Designing an antibody against a bacterial ankyrin repeat protein

A loop serine, flanked by an aspartate and a leucine, is the most distinctive residue of this site on a bacterial ankyrin repeat domain-containing protein. The binder, an antibody Fv, meets it backbone to backbone.

Target sequence: MSGGKDINEALMDAAADCNVEEVKRCLEQGADPNYFHPVGDNHMQPTTPLRLLMFRLSDSLLEDHHFPKLAEIAKLLLKYGADPKPALEIAEHRYGKYDPHAKGPFMDVWHIIANATEEQ

Starting design: VH: QVQLQQPGTDLVKPGASVKLSCKASGYNFTNLNLHWVKQRPGQGLEWIGNIFNAFDKINQNEKFKNKATLTVDKSSSTAYMHLSSLTSEDSAVYYCAIKVMYYLYWGQGTTLTVSS VL: DIVMTQSQKFMSTSVGDRVSVTCKASQNIDSFVAWYQQKPGQSPKALIYSASSRASGVPDRFTGSGSGTDFTLTISDVQSEDLTEYFCEQNLALPYTFGGGTKLEIK

Modelled complex:
Amino acid sequence: MSGGKDINEALMDAAADCNVEEVKRCLEQGADPNYFHPVGDNHMQPTTPLRLLMFRLSDSLLEDHHFPKLAEIAKLLLKYGADPKPALEIAEHRYGKYDPHAKGPFMDVWHIIANATEEQ
Amino acid sequence: QVQLQQPGTDLVKPGASVKLSCKASGYNFTNLNLHWVKQRPGQGLEWIGNIFNAFDKINQNEKFKNKATLTVDKSSSTAYMHLSSLTSEDSAVYYCAIKVMYYLYWGQGTTLTVSS
Amino acid sequence: DIVMTQSQKFMSTSVGDRVSVTCKASQNIDSFVAWYQQKPGQSPKALIYSASSRASGVPDRFTGSGSGTDFTLTISDVQSEDLTEYFCEQNLALPYTFGGGTKLEIK
């Protein structure tokens, strides 16, 4: 097998692992914040980085410390030009209608992404 | 370790009501995403609804809106499903399950028998 | 609601064979499909998620494929414990829906 690792695949792995510093490094090195990962390999749907975060939010095994990291990753992705619309579409399919007044660490992440569409 | 505890069986009369329980342990109760599924022989699996504890959202299959009521006790990490006006059509195994990544992790199920 | 159809309720096979269980969605669901195995008297257990990814602890003989509307669970080198029932599930959108199931039987 070849030993090279694509920077976009590294971005997807870092986002899945809630690794804020690695996400930042990948984006600084030119990773595409709208990269579409086409293969459902090893814990990953065919998805974009922001959609991946919305899938992670449904995981009952998440711990409290993951939510601030997911929020930070969402902000980083948006800063580098991630399109929020695909993530918001899938969120409503999976979680129901968006409630802008709902509170909690889960909703902090959703609010960050939802507020990005208001500014666009 | 992740565990979902359900009572094994229940036998009830037609017209009665029953409250089924599902106690979750080993989970972050803040992000509990707990589902209920009905299984009748020959009828397959039917999704009843879920509870998103993280933002107090209950979603329910329209088929069951007048049959099932879903609740949760956050302090004990226990989900409940109340089934009303029981008939033989309600005889089934009822599973609770939690969303783990991209699939469901199932409890052992409660076998409900509605019989005169 | 998204309808999931498993057109074969029963399939005959032999230990050591290769068998494929199919599932069709009524609309495009990308790869939001899971496959479950259910043995008699037991709860369902996940085999495949995201159409092609194996759940933890699932033997390599179970593979999943497909995207869009047509999905396949393939069992290579069938073992006697595999002669049981398999369900597909779409989990793109609520309400989640399941195929009707396919039982593998000894030939």
């Amino acid at each position: 097998m070849s030993g090279g690792k694509d920077i976009n695949e590294a971005l997807m792995d870092a986002a899945a692992d809630c690794n804020v510093e690695e996400v930042k490094r990948c984006l600084e090195q030119g990773a595409d914040p709208n990269y579409f990962h086409p293969v459902g390999d090893n814990h990953m749907q065919p998805t974009t980085p922001l959609r991946l975060l919305m899938f992670r939010l449904s995981d009952s095994l998440l711990e409290d410390h993951h939510f601030p990291k997911l929020a930070e990753i969402a902000k980083l992705l948006l800063k580098y030009g991630a399109d929020p619309k695909p993530a918001l579409e899938i969120a409503e399919h999976r979680y129901g209608k968006y409630d802008p007044h709902a509170k909690g660490p889960f909703m902090d992440v959703w609010h960050i992404i939802a507020n990005a569409t208001e500014e666009q | 370790q992740v565990q979902l505890q359900q009572p094994g069986t229940d036998l009830v009369k037609p017209g009665a009501s029953v409250k089924l329980s599902c106690k979750a342990s080993g989970y972050n109760f803040t992000n509990l995403n707990l589902h209920w599924v009905k299984q009748r022989p020959g009828q397959g699996l039917e999704w009843i609804g879920n509870i998103f504890n993280a933002f107090d959202k209950i979603n329910q299959n329209e088929k069951f809106k007048n049959k099932a009521t879903l609740t949760v006790d956050k302090s004990s990490s226990t989900a409940y499903m109340h089934l009303s006006s029981l008939t033989s059509e309600d005889s089934a195994v009822y599973y609770c399950a939690i969303k783990v990544m991209y699939y469901l992790y199932w409890g052992q199920g409660t076998t409900l028998t509605v019989s005169s | 609601d998204i309808v999931m159809t498993q057109s074969q309720k029963f399939m005959s096979t032999s230990v050591g064979d290769r068998v494929s269980v199919t599932c069709k969605a009524s609309q495009n669901i990308d790869s939001f499909v899971a496959w479950y195995q259910q043995k008699p008297g037991q709860s369902p257990k996940a085999l495949i998620y995201s159409a092609s990814s194996r759940a933890s602890g699932v033997p390599d003989r179970f593979t999943g494929s497909g995207s869009g509307t047509d999905f396949t669970l393939t069992i290579s080198d069938v073992q006697s414990e595999d002669l049981t029932e398999y369900f597909c599930e779409q989990n793109l959108a609520l309400p989640y829906t399941f195929g009707g199931g396919t039982k593998l039987e000894i030939k």

All structures and binding effects here are computed predictions, not experimental measurements. Numbering runs sequentially along each chain. Binder residues are marked heavy or light, and the rest belong to the target.

The first variant swaps heavy valine 100 to glycine in CDR-H3 and is predicted to weaken binding sharply. The valine rests against target Leu61, while the glycine variant cannot be placed reliably. Removing the side chain probably costs a hydrophobic contact and loosens the loop.

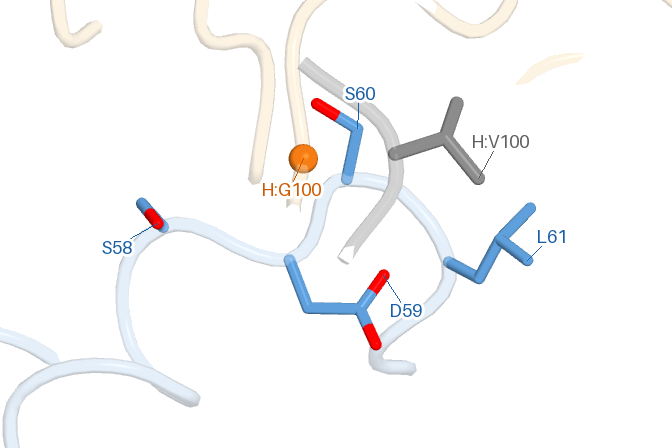
Heavy valine 100 to glycine near target Ser60 and Leu61, with the old side chain gray, the new one orange and target residues blue. Here and below, any dashes link polar atoms that lie close in one sampled model; the text follows the consensus of the predictions, so the two can differ.

Heavy phenylalanine 55 to isoleucine, in CDR-H2, leaves predicted affinity about the same. The ring lies against target Tyr95, Phe106, Met107 and Trp110. Isoleucine keeps only Phe106 and Met107, but heavy Phe52 now also reaches Phe106, which may compensate.

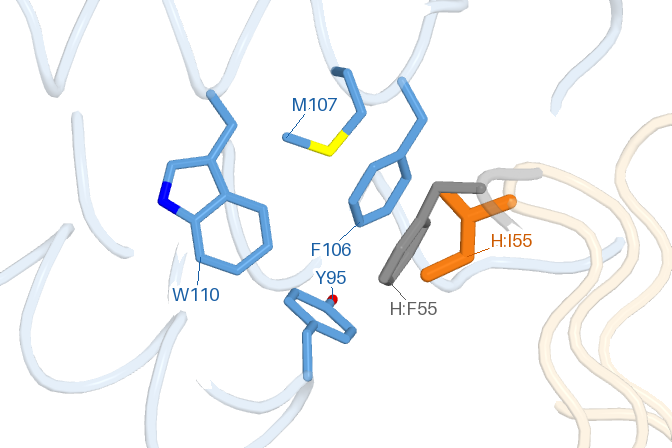
Heavy phenylalanine 55 to isoleucine, with target Tyr95, Phe106, Met107 and Trp110.

In CDR-L3, light asparagine 91 to lysine is expected to reduce affinity greatly. The asparagine's backbone hydrogen-bonds to target Arg94. The lysine variant gives no dependable structure, though a positive charge beside that arginine would plausibly be repelled.

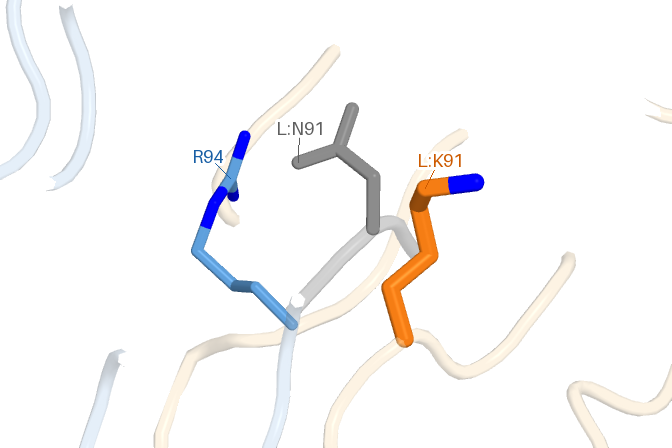
Light asparagine 91 to lysine, beside target Arg94.

Light serine 53 to asparagine, in CDR-L2, scores level with the running best. Serine grazes target His43 and Met44, and asparagine grazes Gly40 and His43, so neither seems to contribute much.

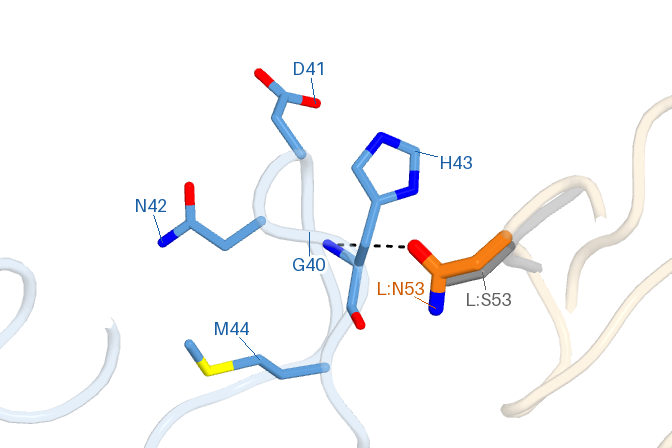
Light serine 53 to asparagine, with target Gly40 through Met44.

Swapping light asparagine 91 to serine is predicted to diminish binding. The backbone bond to target Arg94 survives, and light Ser53 gains one to the backbone of Asp41, so the contacts do not explain the loss.

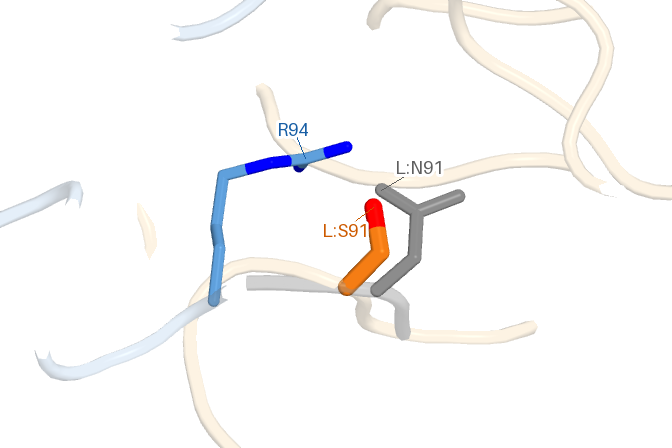
Light asparagine 91 to serine, beside target Arg94.

Heavy asparagine 31 to threonine, in CDR-H1, makes little predicted difference. Both touch target Phe67, and threonine adds packing against Leu62 and hydrogen bonds to the Ser60 and Leu62 backbones. Extra contacts do not guarantee a gain, and the starting design remains the running best.

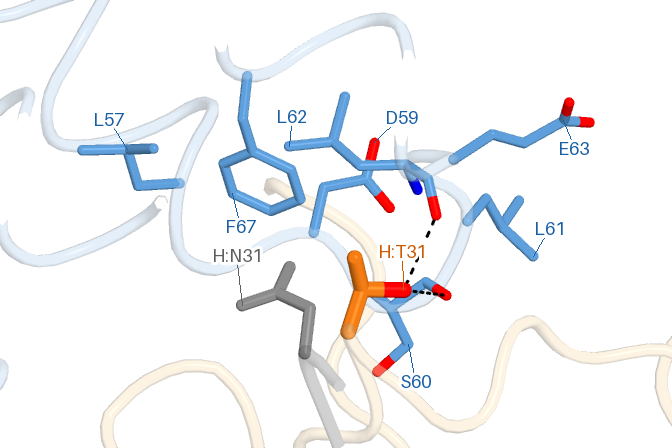
Heavy asparagine 31 to threonine, with target Ser60, Leu62 and Phe67.

Heavy methionine 101 to arginine, in CDR-H3, is predicted to boost binding greatly and is carried forward. Methionine lies against target Asp59 and bonds to it through its own backbone. Arginine keeps that bond, adds a salt bridge to Asp59 and lies along Arg56 despite their like charges. Elsewhere, heavy Tyr27 gains hydrogen bonds to Glu63 and the Leu61 backbone, while heavy Asn28 releases Asp64. A polar side chain may suit this charged patch better than methionine does.

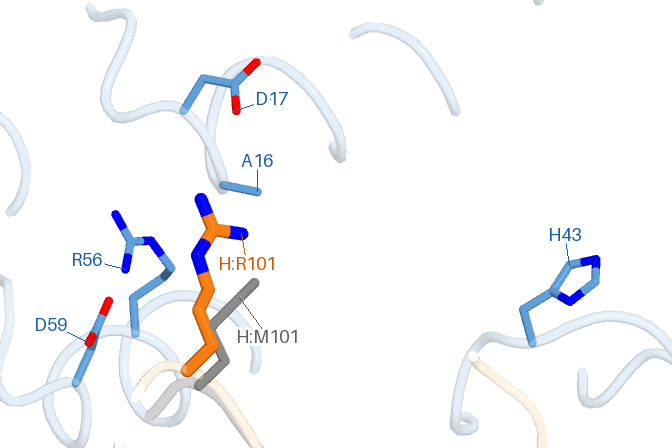
Heavy methionine 101 to arginine, with target Asp17, Arg56 and Asp59.

Heavy asparagine 31 to phenylalanine scores far below this new running best, where the asparagine hydrogen-bonds to the backbones of target Leu57 and Asp59. The ring gives up those bonds and lies against Glu63, Asp64 and Phe67. Its bulk may disturb CDR-H1, since heavy Tyr27 loses Glu63 and heavy Thr30 loses its bond to Asp64.

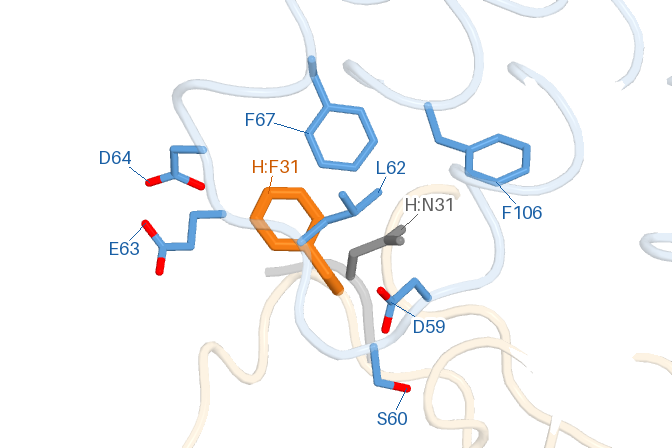
Heavy asparagine 31 to phenylalanine, with target Glu63, Asp64 and Phe67.

Next door, heavy leucine 32 to glutamine is expected to reduce affinity steeply. Glutamine sits more closely against target Ser60 than leucine does, but heavy Tyr27 loses its bonds to Leu61 and Glu63. The leucine may support the shape of CDR-H1 from within.

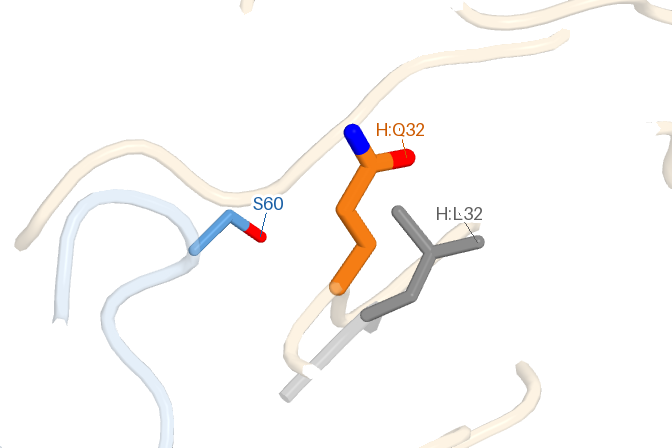
Heavy leucine 32 to glutamine, beside target Ser60.

With heavy alanine 54 to phenylalanine, in CDR-H2, binding is predicted to weaken severely. Alanine's methyl group fits against target Phe106, and the variant has no trustworthy placement. There is probably no room for a ring.

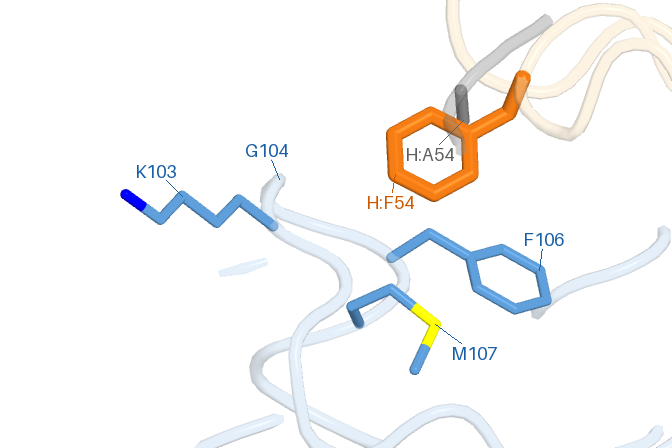
Heavy alanine 54 to phenylalanine, with target Lys103, Phe106 and Met107.

Heavy threonine 30 to leucine, in CDR-H1, scores far below the running best. Threonine touches and hydrogen-bonds to target Asp64, whereas leucine finds no lasting contact, and heavy Tyr27 loses Glu63. This acidic edge appears to prefer a hydroxyl to a hydrocarbon.

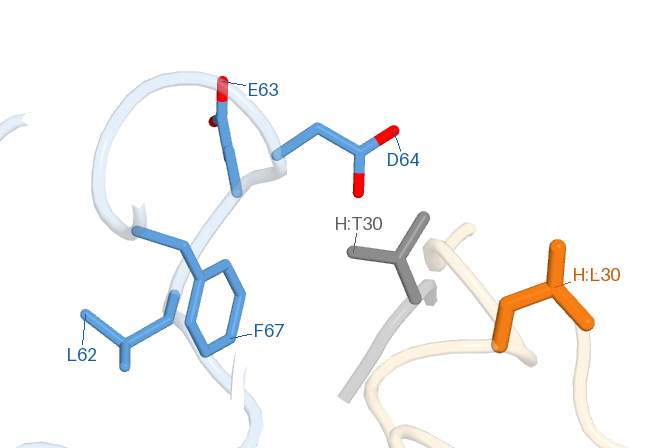
Heavy threonine 30 to leucine, with target Glu63 and Asp64.

Heavy lysine 99 to glutamate, in CDR-H3, is expected to enhance affinity and joins the running best. Both residues hold target Ser60 through backbone hydrogen bonds. Lysine also touches Ser58 but puts a positive charge near Arg94, where glutamate forms a salt bridge. Turning repulsion into attraction is the likely benefit, perhaps helped by a new salt bridge from light Asp30 to target Arg51.

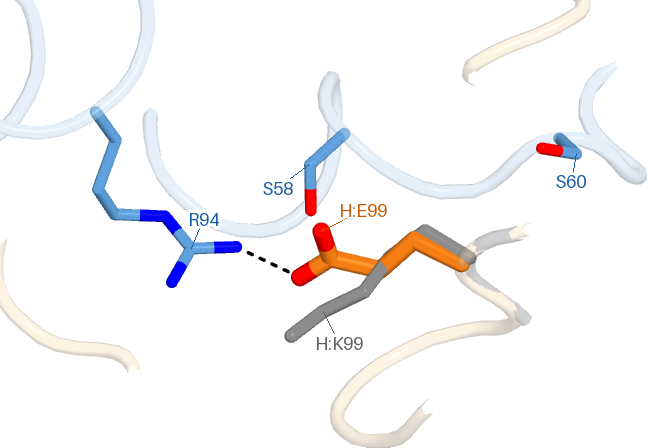
Heavy lysine 99 to glutamate, with target Ser58, Ser60 and Arg94.

In the same loop, heavy isoleucine 98 to threonine is predicted to weaken binding. Isoleucine presses against target Ser60, which the smaller threonine hardly reaches, and heavy Tyr27 loses its bonds to Leu61 and Glu63. Nonpolar bulk here may help seat the target loop.

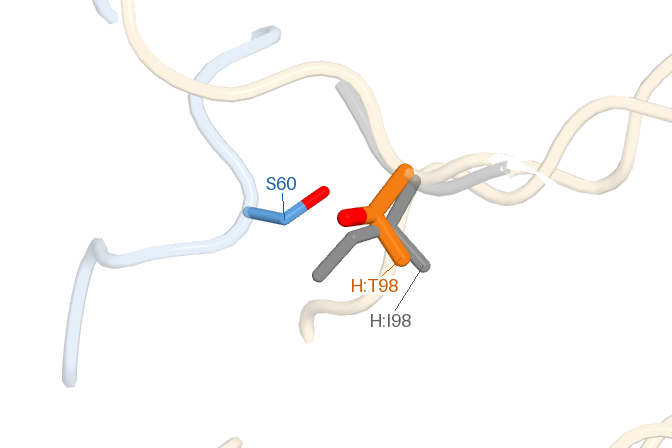
Heavy isoleucine 98 to threonine, beside target Ser60.

Heavy arginine 101 to asparagine scores about even with the running best. By now the arginine forms its salt bridge with target Asp17 and also engages Ala16, Arg56 and Asp59, while asparagine only brushes Asp59. The salt bridge therefore looks dispensable in this setting, and the earlier gain may owe more to replacing methionine with a polar residue. Arginine stays.

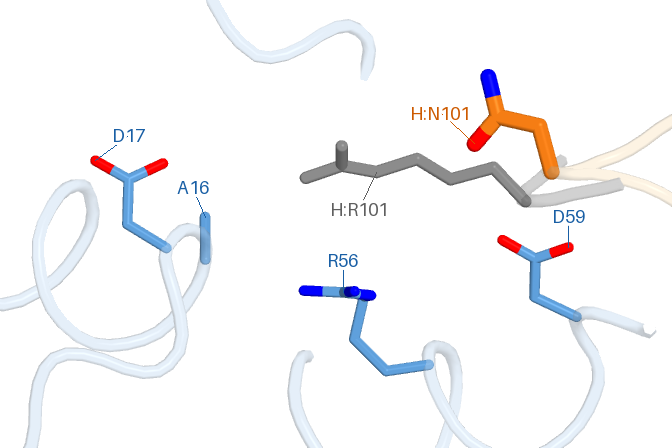
Heavy arginine 101 to asparagine, with target Ala16, Asp17, Arg56 and Asp59.

Changing heavy asparagine 31 to aspartate is predicted to diminish binding greatly. The bonds to the target Leu57 and Asp59 backbones disappear, as does packing against Leu62 and Phe67. Aspartate has nearly the same shape, so the likely causes are its lack of a side-chain hydrogen bond donor and its negative charge near Asp64.

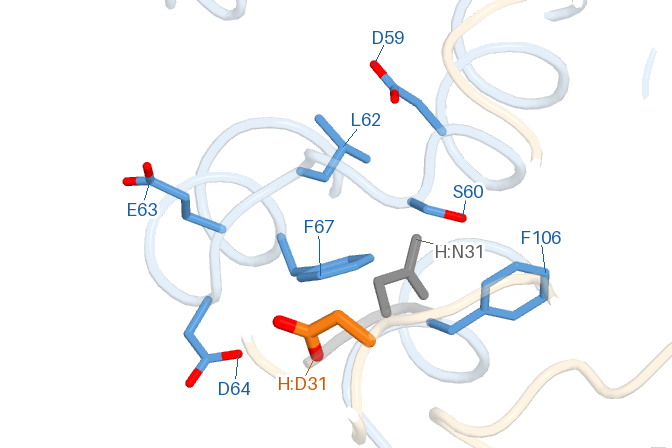
Heavy asparagine 31 to aspartate, with target Asp59, Leu62, Asp64 and Phe67.

Light leucine 92 to serine, in CDR-L3, leaves expected affinity essentially unchanged. Either side chain only skims target Ile90, His93 and Arg94, which suggests that size and polarity matter little here.

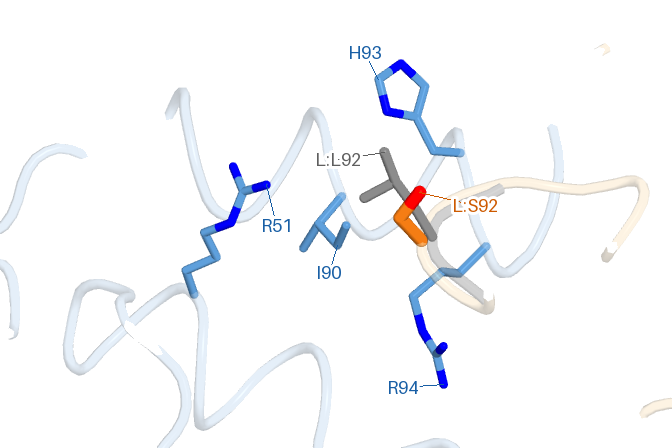
Light leucine 92 to serine, with target Ile90, His93 and Arg94.

Light leucine 92 to isoleucine scores on a par with the running best, so leucine stays. Isoleucine skims the same target residues plus Arg51. Heavy Tyr102 picks up Leu52 while light Phe32 leaves Arg51, with no evident net effect.

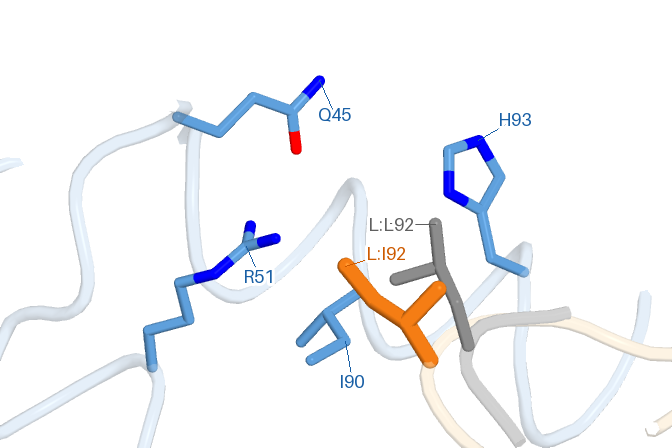
Light leucine 92 to isoleucine, with target Arg51, Ile90 and His93.

The best design overall combines heavy methionine 101 to arginine with heavy lysine 99 to glutamate. It is predicted to bind far better than the start, and its interface is modelled with confidence.

Final design: VH: QVQLQQPGTDLVKPGASVKLSCKASGYNFTNLNLHWVKQRPGQGLEWIGNIFNAFDKINQNEKFKNKATLTVDKSSSTAYMHLSSLTSEDSAVYYCAIEVRYYLYWGQGTTLTVSS VL: DIVMTQSQKFMSTSVGDRVSVTCKASQNIDSFVAWYQQKPGQSPKALIYSASSRASGVPDRFTGSGSGTDFTLTISDVQSEDLTEYFCEQNLALPYTFGGGTKLEIK

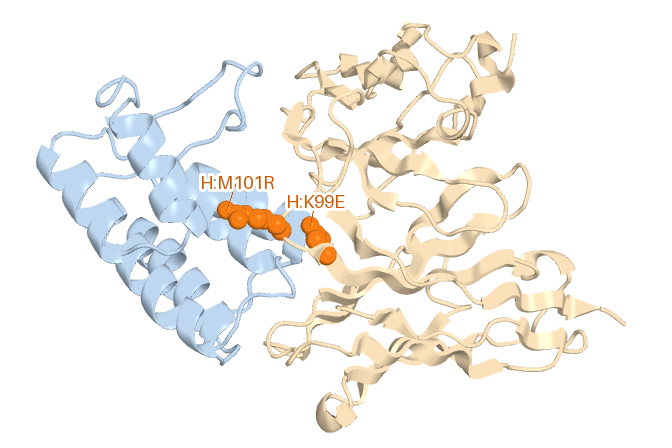
The final complex, with the target pale blue, the binder pale orange and the side chains of heavy Glu99 and heavy Arg101 as orange spheres.

The predictions favor a binder that grips the target from Leu57 to Asp64 with CDR-H1 and CDR-H3. In CDR-H3, that means nonpolar side chains at heavy 98 and 100 against Ser60 and Leu61, an acid at heavy 99 facing Arg94, and a polar residue such as arginine or asparagine at heavy 101. In CDR-H1, it means threonine at heavy 30, a small neutral hydrogen bond donor at heavy 31 and leucine at heavy 32. The contact between heavy Tyr27 and Glu63 is lost in several poorer variants, though no swap tests it directly. The hydrophobic patch around Phe106 suits a small residue at heavy 54 and either phenylalanine or isoleucine at heavy 55. Light 91 does best as asparagine, while light 53 and 92 tolerate the swaps tried.

The predictions disfavor positive charge near target Arg94, negative charge near Asp64, rings at heavy 31 or 54, and trimming the side chains that rest on the serine loop.